Antibody Fv variants against 50S ribosomal protein L7ae

The target is 50S ribosomal protein L7ae from Eubacteriales: MLNKEKAASLLGLAMKAGQVVSGEFSAEKTIRSGKAHLVILSEDASENTRKKFTNMAVWYKVPVTEFLPKADLGRRIGKGERSVAAVTDKNLAEAIKKQLGIQTEA

The starting Fv, numbered sequentially along each chain, is: VH: QVQLVQSGAEVKKPGSSVKVSCKASGGTLSRVAVSWVRQAPGQGLEYLGEVAAHIVWTNYNKKFKGRVTITADKSTSTAYMELSSLRSEDTAVYYCARTELLDPFGIHQTEYWGQGTMVTVSS VL: DVVMTQSPLSLPVTLGQPASISCRSSQSLVDDYGNSDLNWFQQRPGQSPRRLIYKASNRDSGVPDRFSGSGSGTDFTLKISRVEAEDVGVYYCMQYKFTPYTFGQGTKLEIK

A model of the two together, with the target as the first chain:
């Protein structure tokens, strides 16, 4: 069962807890360092951005989902438009995944 | 050497569903995506979608409008493709292909194909 | 959808001679790293497809060096420097930058 509004609210809470990085440079660095537990690509990210972060997520074994338009993704974390964000807390990442119907299997 | 073994041929009636399996033996499941491609008799190749099992990510060809569901079971190294509301036009050989990334940018890769599964849809 | 156009669709070749297959994309396939998201596949009679080339020019493992891919952006070429009997089959290009991924129509290579 999808609850997109709850997922978006959890993302905002994660940002207030200091557990979200956003933007391509920061997200890439966070994924490469092993600190990312969920990557969120905006639904309207460019094909180049989508492919880059999907490949990186596969390589570093980090779940990735397409969720929210750029404007909404940015708004939920108190920023301007954002194509990509990464959640750095495992528990918050799992909670967001559950609201989006994403299986958390290893 | 990775091998992909697909489930056997199926004959189906229009309106029913088919679920084809693709089991990987050998190699690792990390850093891989499994794609599904079909080929109608005497025709070219058509992409259906893909799954990256470790990160629980899928990508579908919108032509099928939700008739296709692609899943994976990491514990058994098996990917599945289910096609519902079958039509005679869905008669084809269905292939799985496994792509393994060898770097974080996907510049270097290896790829293996299953043997194909013939699905025949007839009244 | 991105349209992939191959030419020729039928390619009779004399053994030992070179062969060249063209593939054109309706949109640029270049990624942020300057690579093009284009693969070439071979399908021998009665067999599954086999990837020969990925990222336009990278030869897959176990593919003989007589096969080479070139091109960037929208125009791509697969070359076989010396055709052998085992090269008979249908060759496909495929773009994988844009969803859905799409194939060319295929080029049937035959020995004269």
């Amino acid at each position: 069962m999808l609850n997109k509004e709850k997922a978006a609210s959890l993302l905002g809470l994660a940002m207030k807890a200091g557990q979200v990085v956003s933007g391509e440079f920061s997200a890439e660095k966070t994924i490469r360092s092993g600190k990312a537990h969920l990557v969120i690509l905006s639904e309207d990210a460019s094909e180049n951005t989508r492919k880059k972060f999907t490949n990186m997520a596969v390589w570093y074994k980090v779940p990735v989902t397409e969720f929210l338009p750029k404007a909404d993704l940015g708004r939920r974390i108190g920023k301007g438009e954002r194509s990509v964000a990464a959640v750095t807390d495992k528990n918050l990442a799992e909670a967001i995944k559950k609201q989006l119907g994403i299986q958390t299997e290893a | 050497q990775v091998q992909l073994v697909q489930s056997g041929a199926e004959v189906k009636k229009p309106g029913s569903s088919v679920k084809v399996s693709c089991k990987a033996s050998g190699g690792t499941l990390s850093r891989v995506a499994v794609s599904w491609v079909r080929q109608a008799p005497g025709q070219g190749l058509e992409y259906l979608g893909e799954v990256a099992a470790h990160i629980v990510w899928t990508n579908y060809n919108k032509k099928f409008k939700g008739r296709v569901t692609i899943t994976a079971d990491k514990s058994t190294s098996t990917a599945y493709m289910e096609l519902s509301s079958l039509r005679s036009e869905d008669t084809a050989v269905y292939y799985c292909a496994r792509t393994e990334l060898l770097d974080p940018f996907g510049i270097h890769q290896t790829e293996y194909w299953g043997q194909g599964t013939m699905v025949t849809v007839s009244s | 959808d991105v349209v992939m156009t191959q030419s020729p669709l039928s390619l009779p070749v004399t053994l030992g001679q070179p062969a060249s297959i063209s593939c054109r994309s309706s949109q640029s396939l270049v990624d942020d790293y300057g690579n093009s998201d284009l693969n070439w596949f071979q399908q021998r009679p009665g067999q599954s497809p086999r990837r020969l080339i990925y990222k336009a020019s990278n030869r897959d493992s176990g593919v003989p060096d007589r096969f080479s891919g070139s091109g960037s952006g929208t125009d791509f070429t697969l070359k076989i420097s010396r055709v052998e009997a085992e090269d008979v089959g249908v060759y496909y290009c495929m773009q994988y930058k844009f969803t859905p991924y799409t194939f060319g129509q295929g080029t049937k290579l035959e020995i004269k």

All structures here come from a model, and all binding effects are predicted from them rather than measured.

The candidate with heavy-chain Arg31Leu is predicted to be a far weaker binder than the starting design, which remains the template. Arg31, in CDR-H1, rests against target Val58 and Trp59 and hydrogen-bonds to the Trp59 backbone. A leucine side chain cannot make that bond, which may explain the loss, although the model finds no reliable way to dock this candidate.

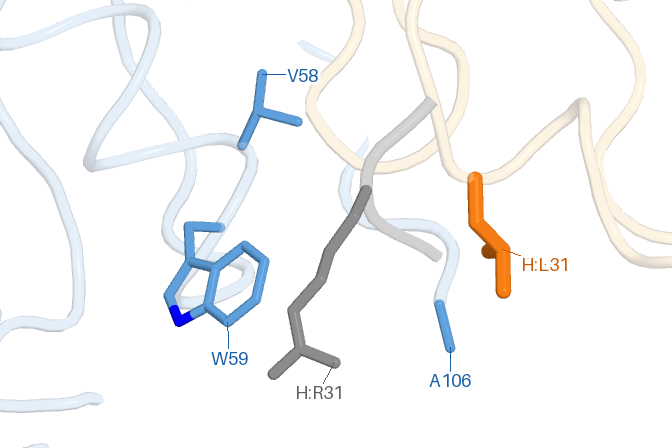
Heavy-chain Arg31Leu is overlaid on the template's pose, with the old side chain in gray, the new one in orange, and target Val58, Trp59 and Ala106 in blue. The close-ups each come from a single predicted structure, whose polar contacts are dashed; the text counts only contacts that most of the models share.

Under heavy-chain Leu101Phe, the predicted affinity moves upward, and this candidate becomes the template. Both side chains reach from CDR-H3 to Asn55 and Val58 on a target helix, and the broader aromatic ring probably covers that surface more fully. Heavy-chain His54 also gains packing and a hydrogen bond at target Val58, while heavy-chain Arg31 now touches target Lys61.

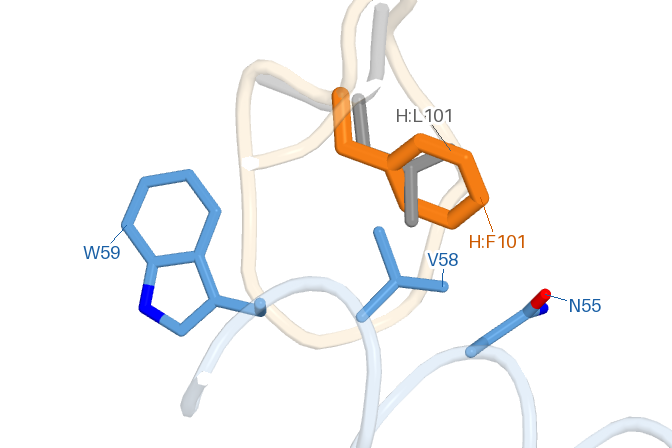
Heavy-chain Leu101Phe is shown with target Asn55, Val58 and Trp59.

Swapped into the template, heavy-chain Phe101Val severely impairs predicted binding, so phenylalanine stays. No dependable complex emerges. Valine is shorter than either leucine or phenylalanine and probably falls short of target Asn55 and Val58, suggesting that this position needs reach as well as hydrophobicity.

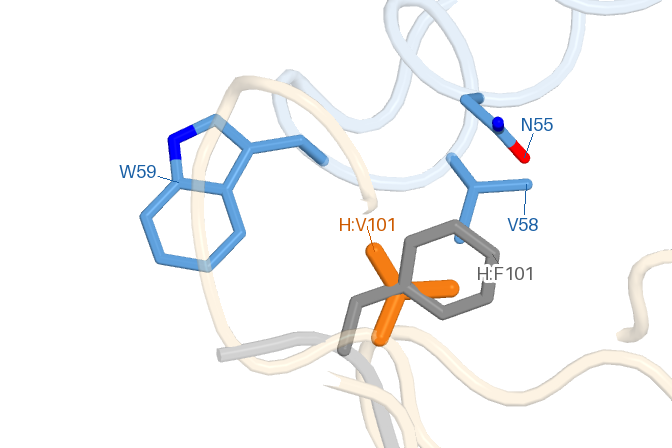
Heavy-chain Phe101Val is shown with target Asn55, Val58 and Trp59.

For heavy-chain Arg31Met with light-chain Val30Lys, the prediction is greatly reduced binding, and neither is kept. Methionine preserves much of arginine's length but cannot donate its hydrogen bond to target Trp59. The lysine puts a charge in CDR-L1 where valine only grazes target Asn48. With the bound arrangement uncertain, the two effects cannot be separated.

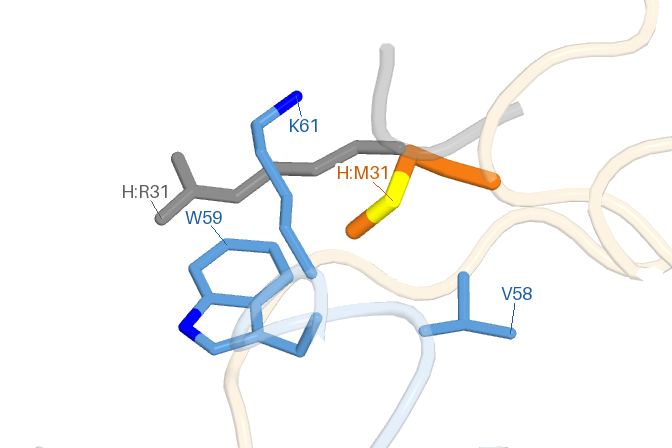
Heavy-chain Arg31Met is shown with target Val58, Trp59 and Lys61.

The candidate with heavy-chain Val56Asn and Leu102Ile is computed to bind far more weakly than the template and is set aside. In the template, Val56 of CDR-H2 lies against target Ile102, while Leu102 of CDR-H3 only brushes target Trp59. One replacement adds polarity, and the other moves a branch next to the backbone, where it could reshape the loop. The model offers no trustworthy complex to show which matters.

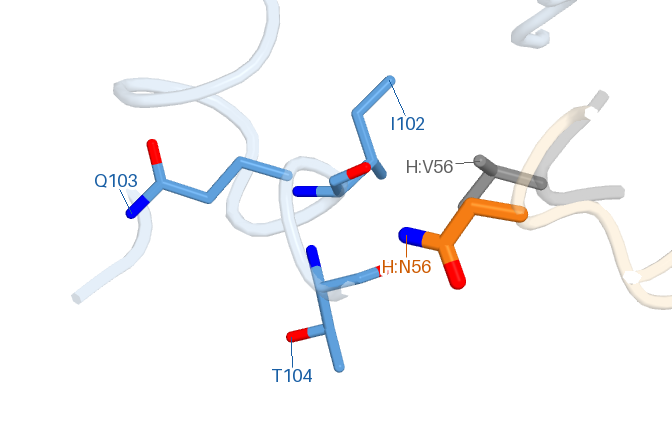
Heavy-chain Val56Asn is overlaid on the template's pose beside target Ile102, Gln103 and Thr104.

Under heavy-chain Arg31Ser and Val56Ser, the expected affinity drops steeply, and the template stands. The candidate cannot be placed with confidence. Serine is probably too short to reproduce arginine's contacts with target Trp59 and Lys61, and it offers target Ile102 less surface than valine does. Either loss could contribute.

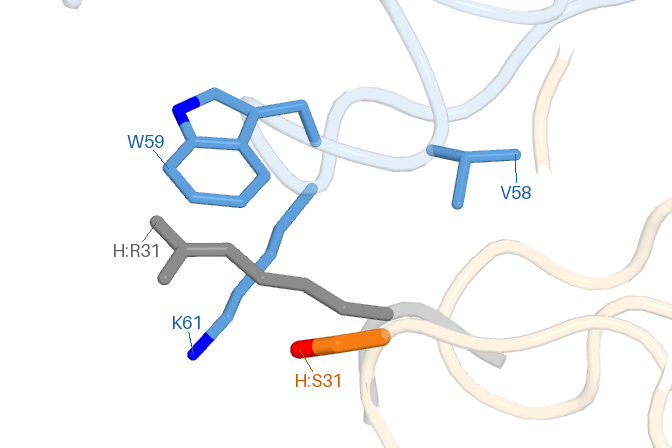
Heavy-chain Arg31Ser is overlaid on the template's pose beside target Val58, Trp59 and Lys61.

Introduced together, heavy-chain Ser30Asp and Val56Asn greatly boost predicted binding, and both enter the template. In CDR-H1, the hydrogen bond from Ser30 to target Lys61 gives way to a salt bridge and packing from Asp30. Asn56 retains the contact with target Ile102. Heavy-chain Trp57 gains contacts with target Arg50 and Glu66, while heavy-chain Ile55 leaves target Pro63 and heavy-chain Phe105 loses its backbone hydrogen bond to target Asn55.

The new charge pair is a plausible source of the gain, but no candidate isolates it. Asn56 is evidently acceptable here, which suggests that its earlier pairing suffers from heavy-chain Leu102Ile or from the absence of Asp30.

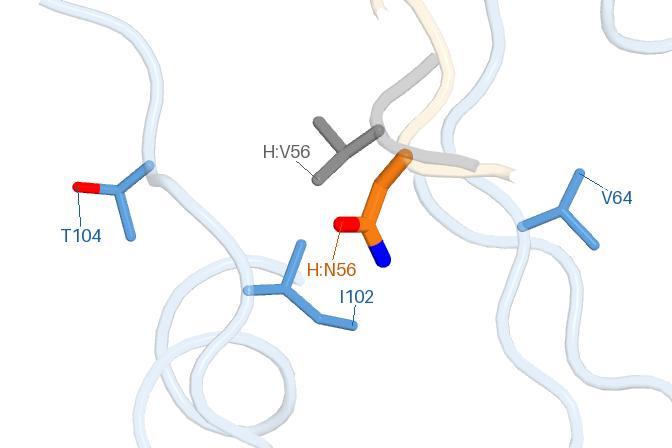
Heavy-chain Val56Asn is shown with target Val64, Ile102 and Thr104.

For heavy-chain Ala33Val with light-chain Lys97Leu, the prediction is enhanced binding, and both are carried forward. Val33 in CDR-H1 just reaches target Val58, where alanine has no consistent contact. In CDR-L3, Leu97 trades lysine's hydrogen bond to target Asn48 for packing against Asn48 and Lys51. Light-chain Asp32 also gains packing against target Lys52. Added nonpolar contact and the removal of a positive charge near target Lys51 may both help, though the share of each replacement is unknown.

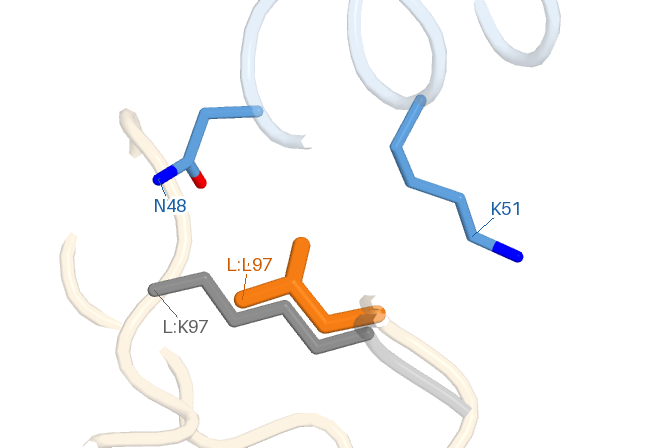
Light-chain Lys97Leu is shown with target Asn48 and Lys51.

The candidate with heavy-chain Val32Leu and Trp57Asp is a far weaker predicted binder than the template and is dropped. Trp57 in CDR-H2 spans target Arg50, Thr54, Val64 and Glu66, whereas Val32 in CDR-H1 hardly meets target Val58. Aspartate would remove that broad cover and bring a negative charge near Glu66. This seems the likelier cause, but there is no reliable complex, and the leucine could also disturb its own loop.

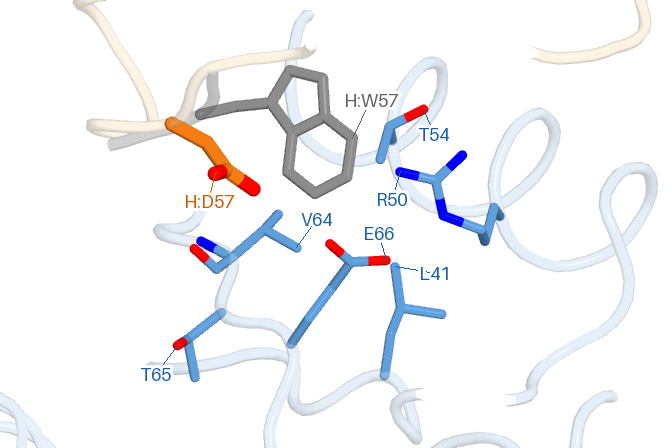
Heavy-chain Trp57Asp is overlaid on the template's pose beside target Arg50, Thr54, Val64 and Glu66.

Under heavy-chain Arg31Ser and light-chain Tyr33Ile, the modelled affinity falls sharply, and neither is retained. No convincing docking results. Besides giving up the arginine, this candidate loses a CDR-L1 tyrosine that hydrogen-bonds to target Glu28 and Arg32 and leans on Lys52. An isoleucine side chain can supply neither bond, so both replacements may be costly.

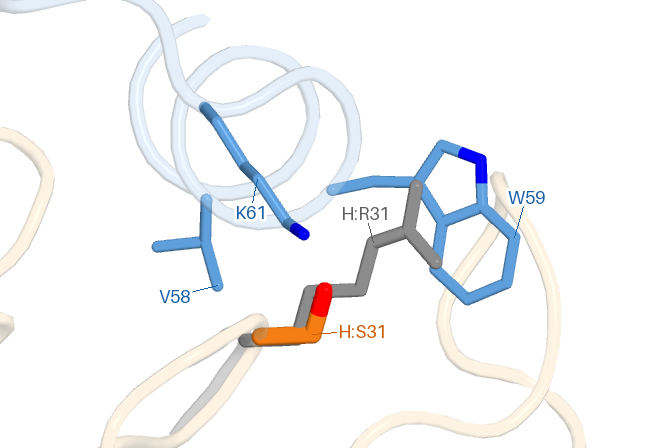
Heavy-chain Arg31Ser is shown with target Val58, Trp59 and Lys61.

Swapped into the template, light-chain Phe98Tyr does not appreciably alter predicted binding, and phenylalanine stays. Either ring at this CDR-L3 position sits against target Glu47. The added hydroxyl finds no hydrogen-bond partner on the target, which fits the neutral result.

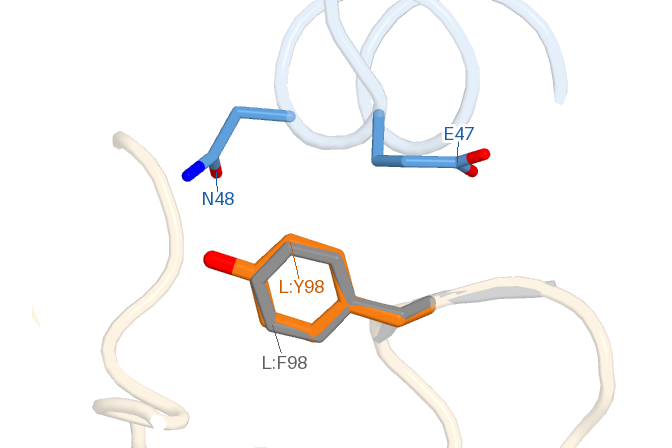
Light-chain Phe98Tyr is shown with target Glu47 and Asn48.

For heavy-chain Ala52Ile with Trp57Tyr, both in CDR-H2, the prediction is reduced binding, so the template is unchanged. Ile52 turns a marginal touch on target Val58 into full packing. Tyr57 keeps target Thr54, Val64 and Glu66 and adds a hydrogen bond to Glu66, but it no longer covers target Arg50, which also loses its hydrogen bond from heavy-chain Asn59. Releasing Arg50 may outweigh the new contacts, though crowding by the isoleucine is also possible.

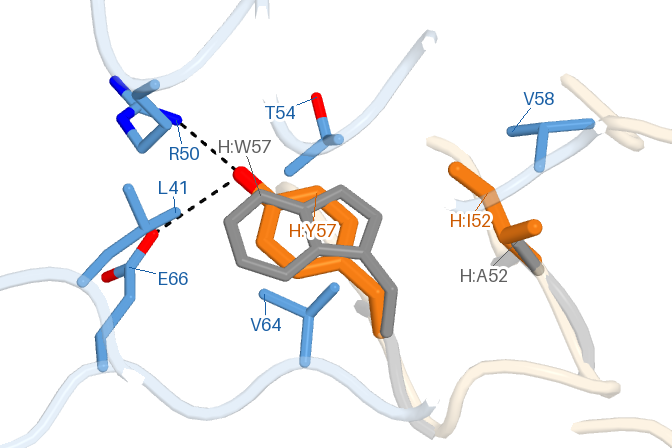
Heavy-chain Trp57Tyr and Ala52Ile are shown with target Arg50, Thr54, Val58, Val64 and Glu66.

A candidate carrying heavy-chain Arg31Leu alone on the current template is predicted to be a far weaker binder, and arginine stays. This time the contacts can be read. Leucine still meets target Trp59 and Lys61 but loses Val58 and the hydrogen bond to the Trp59 backbone. Those interactions appear to be worth much more than relief from the repulsion between arginine and target Lys61.

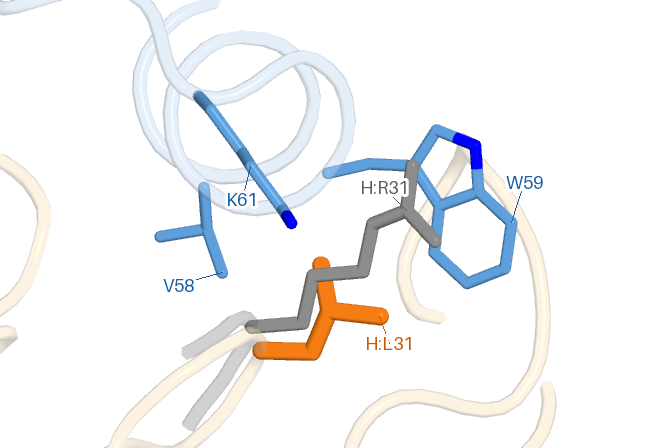
Heavy-chain Arg31Leu is shown with target Val58, Trp59 and Lys61.

Under heavy-chain Asn56Val and Phe101Leu, which restore two starting residues, the computed affinity moves downward, and the template holds. Val56 still meets target Ile102, and Leu101 still meets target Asn55 and Val58. The losses lie elsewhere: hydrogen bonds from heavy-chain Pro104 to target Arg32 and from light-chain Tyr33 to target Glu28, and the packing of light-chain Asp32 against target Lys52. The result agrees with the earlier preference for Phe101 but leaves the contribution of Asn56 unresolved.

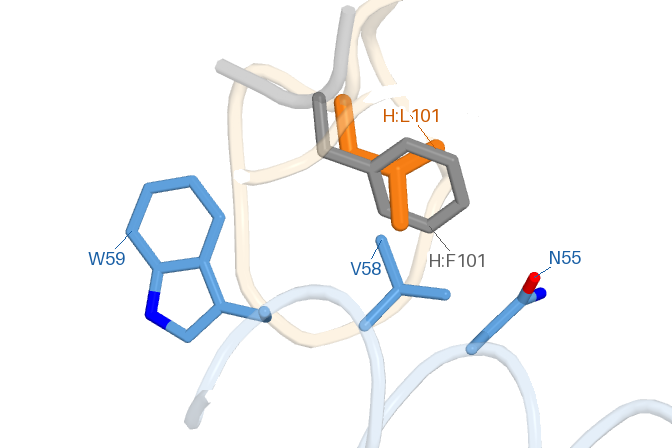
Heavy-chain Phe101Leu is shown with target Asn55, Val58 and Trp59.

Placed in CDR-H2 of the template, heavy-chain His54Ser and Ile55Val leave predicted binding about the same and are not adopted. Serine gives up histidine's hydrogen bond to the target Val58 backbone and its packing against Val58 and Lys61, and only skims target Glu105. Val55 keeps most of isoleucine's contacts, including the backbone-to-backbone hydrogen bond with target Val64. The contacts do not explain why losing the histidine costs so little.

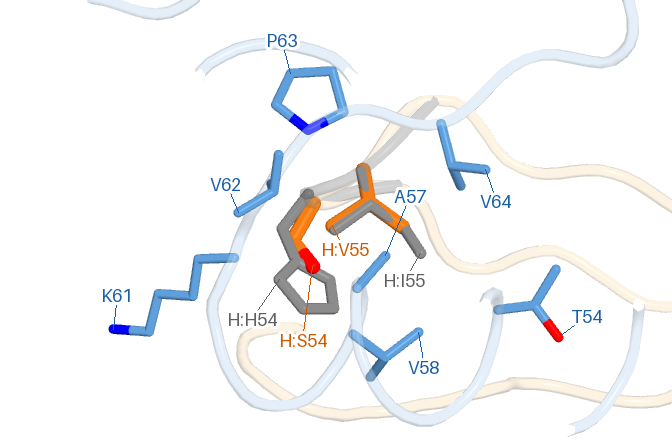
Heavy-chain Ile55Val and His54Ser are shown with target Ala57, Val58, Lys61, Val62 and Val64.

For heavy-chain Asp103Phe with Pro104Trp, the prediction is greatly reduced binding, and neither is kept. Position 103 only grazes target Trp59 with either side chain. Trp104 keeps proline's contacts with target Trp59 and Tyr60 and adds packing against Arg32 and Met56, but the backbone hydrogen bond to Arg32 disappears. Heavy-chain Phe105 also leaves target Arg32, and heavy-chain Arg31 leaves target Val58. Adding two bulky rings while removing a rigid proline may distort CDR-H3 and unsettle its neighbours.

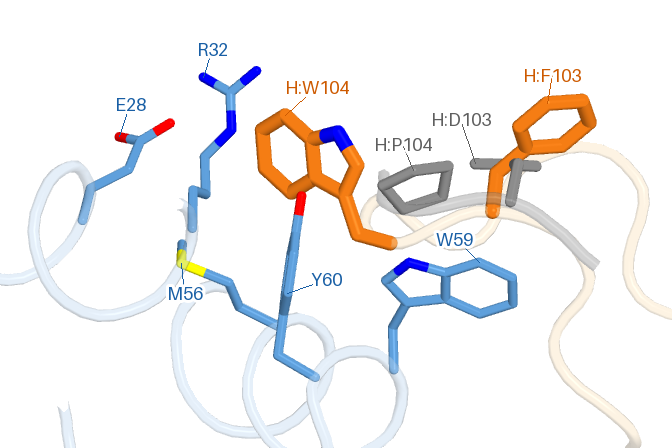
Heavy-chain Pro104Trp and Asp103Phe are shown with target Glu28, Arg32, Met56, Trp59 and Tyr60.

The best design overall carries heavy-chain Ser30Asp, Ala33Val, Val56Asn and Leu101Phe with light-chain Lys97Leu. Its interface is modelled with confidence, and it is predicted to bind far better than the start. Its sequence is: VH: QVQLVQSGAEVKKPGSSVKVSCKASGGTLDRVVVSWVRQAPGQGLEYLGEVAAHINWTNYNKKFKGRVTITADKSTSTAYMELSSLRSEDTAVYYCARTEFLDPFGIHQTEYWGQGTMVTVSS VL: DVVMTQSPLSLPVTLGQPASISCRSSQSLVDDYGNSDLNWFQQRPGQSPRRLIYKASNRDSGVPDRFSGSGSGTDFTLKISRVEAEDVGVYYCMQYLFTPYTFGQGTKLEIK

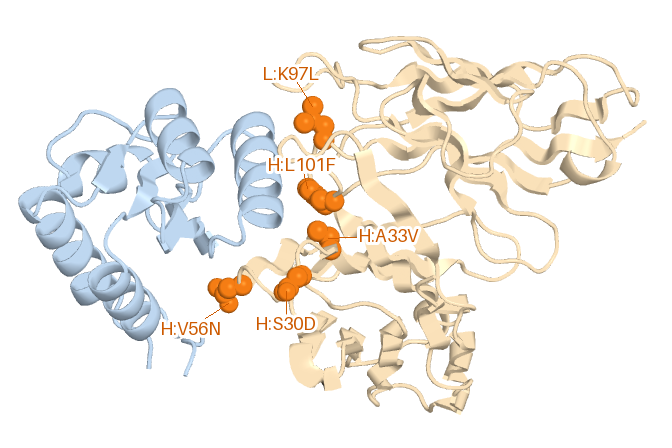
The whole final complex is shown with the target in pale blue, the binder in pale orange and the side chains that differ from the start as orange spheres.

The predictions favor a binder that covers the target helix from Glu47 to Tyr60 and the residues just beyond it. The clearest preferences, each backed by single replacements, are for arginine at heavy-chain 31, bonding to the target Trp59 backbone, and a large hydrophobic side chain at heavy-chain 101, where phenylalanine beats leucine and valine fares badly. Paired replacements suggest an acidic residue at heavy-chain 30 facing target Lys61, tryptophan at heavy-chain 57 bridging target Arg50 and Glu66, and leucine at light-chain 97 beside target Lys51. Heavy-chain Asn56 and Val33 accompany the gains without separate evidence of their own.

On similarly shared evidence, the predictions favor keeping heavy-chain Pro104 and light-chain Tyr33, which both hydrogen-bond to target Arg32. There is some latitude for either aromatic ring tried at light-chain 98 and for smaller residues at heavy-chain 54 and 55. In the heavy chain, the changes to avoid are giving up Arg31, shrinking positions 57 or 101, and loading positions 103 and 104 with bulky aromatics, with caution also due for isoleucine at 102.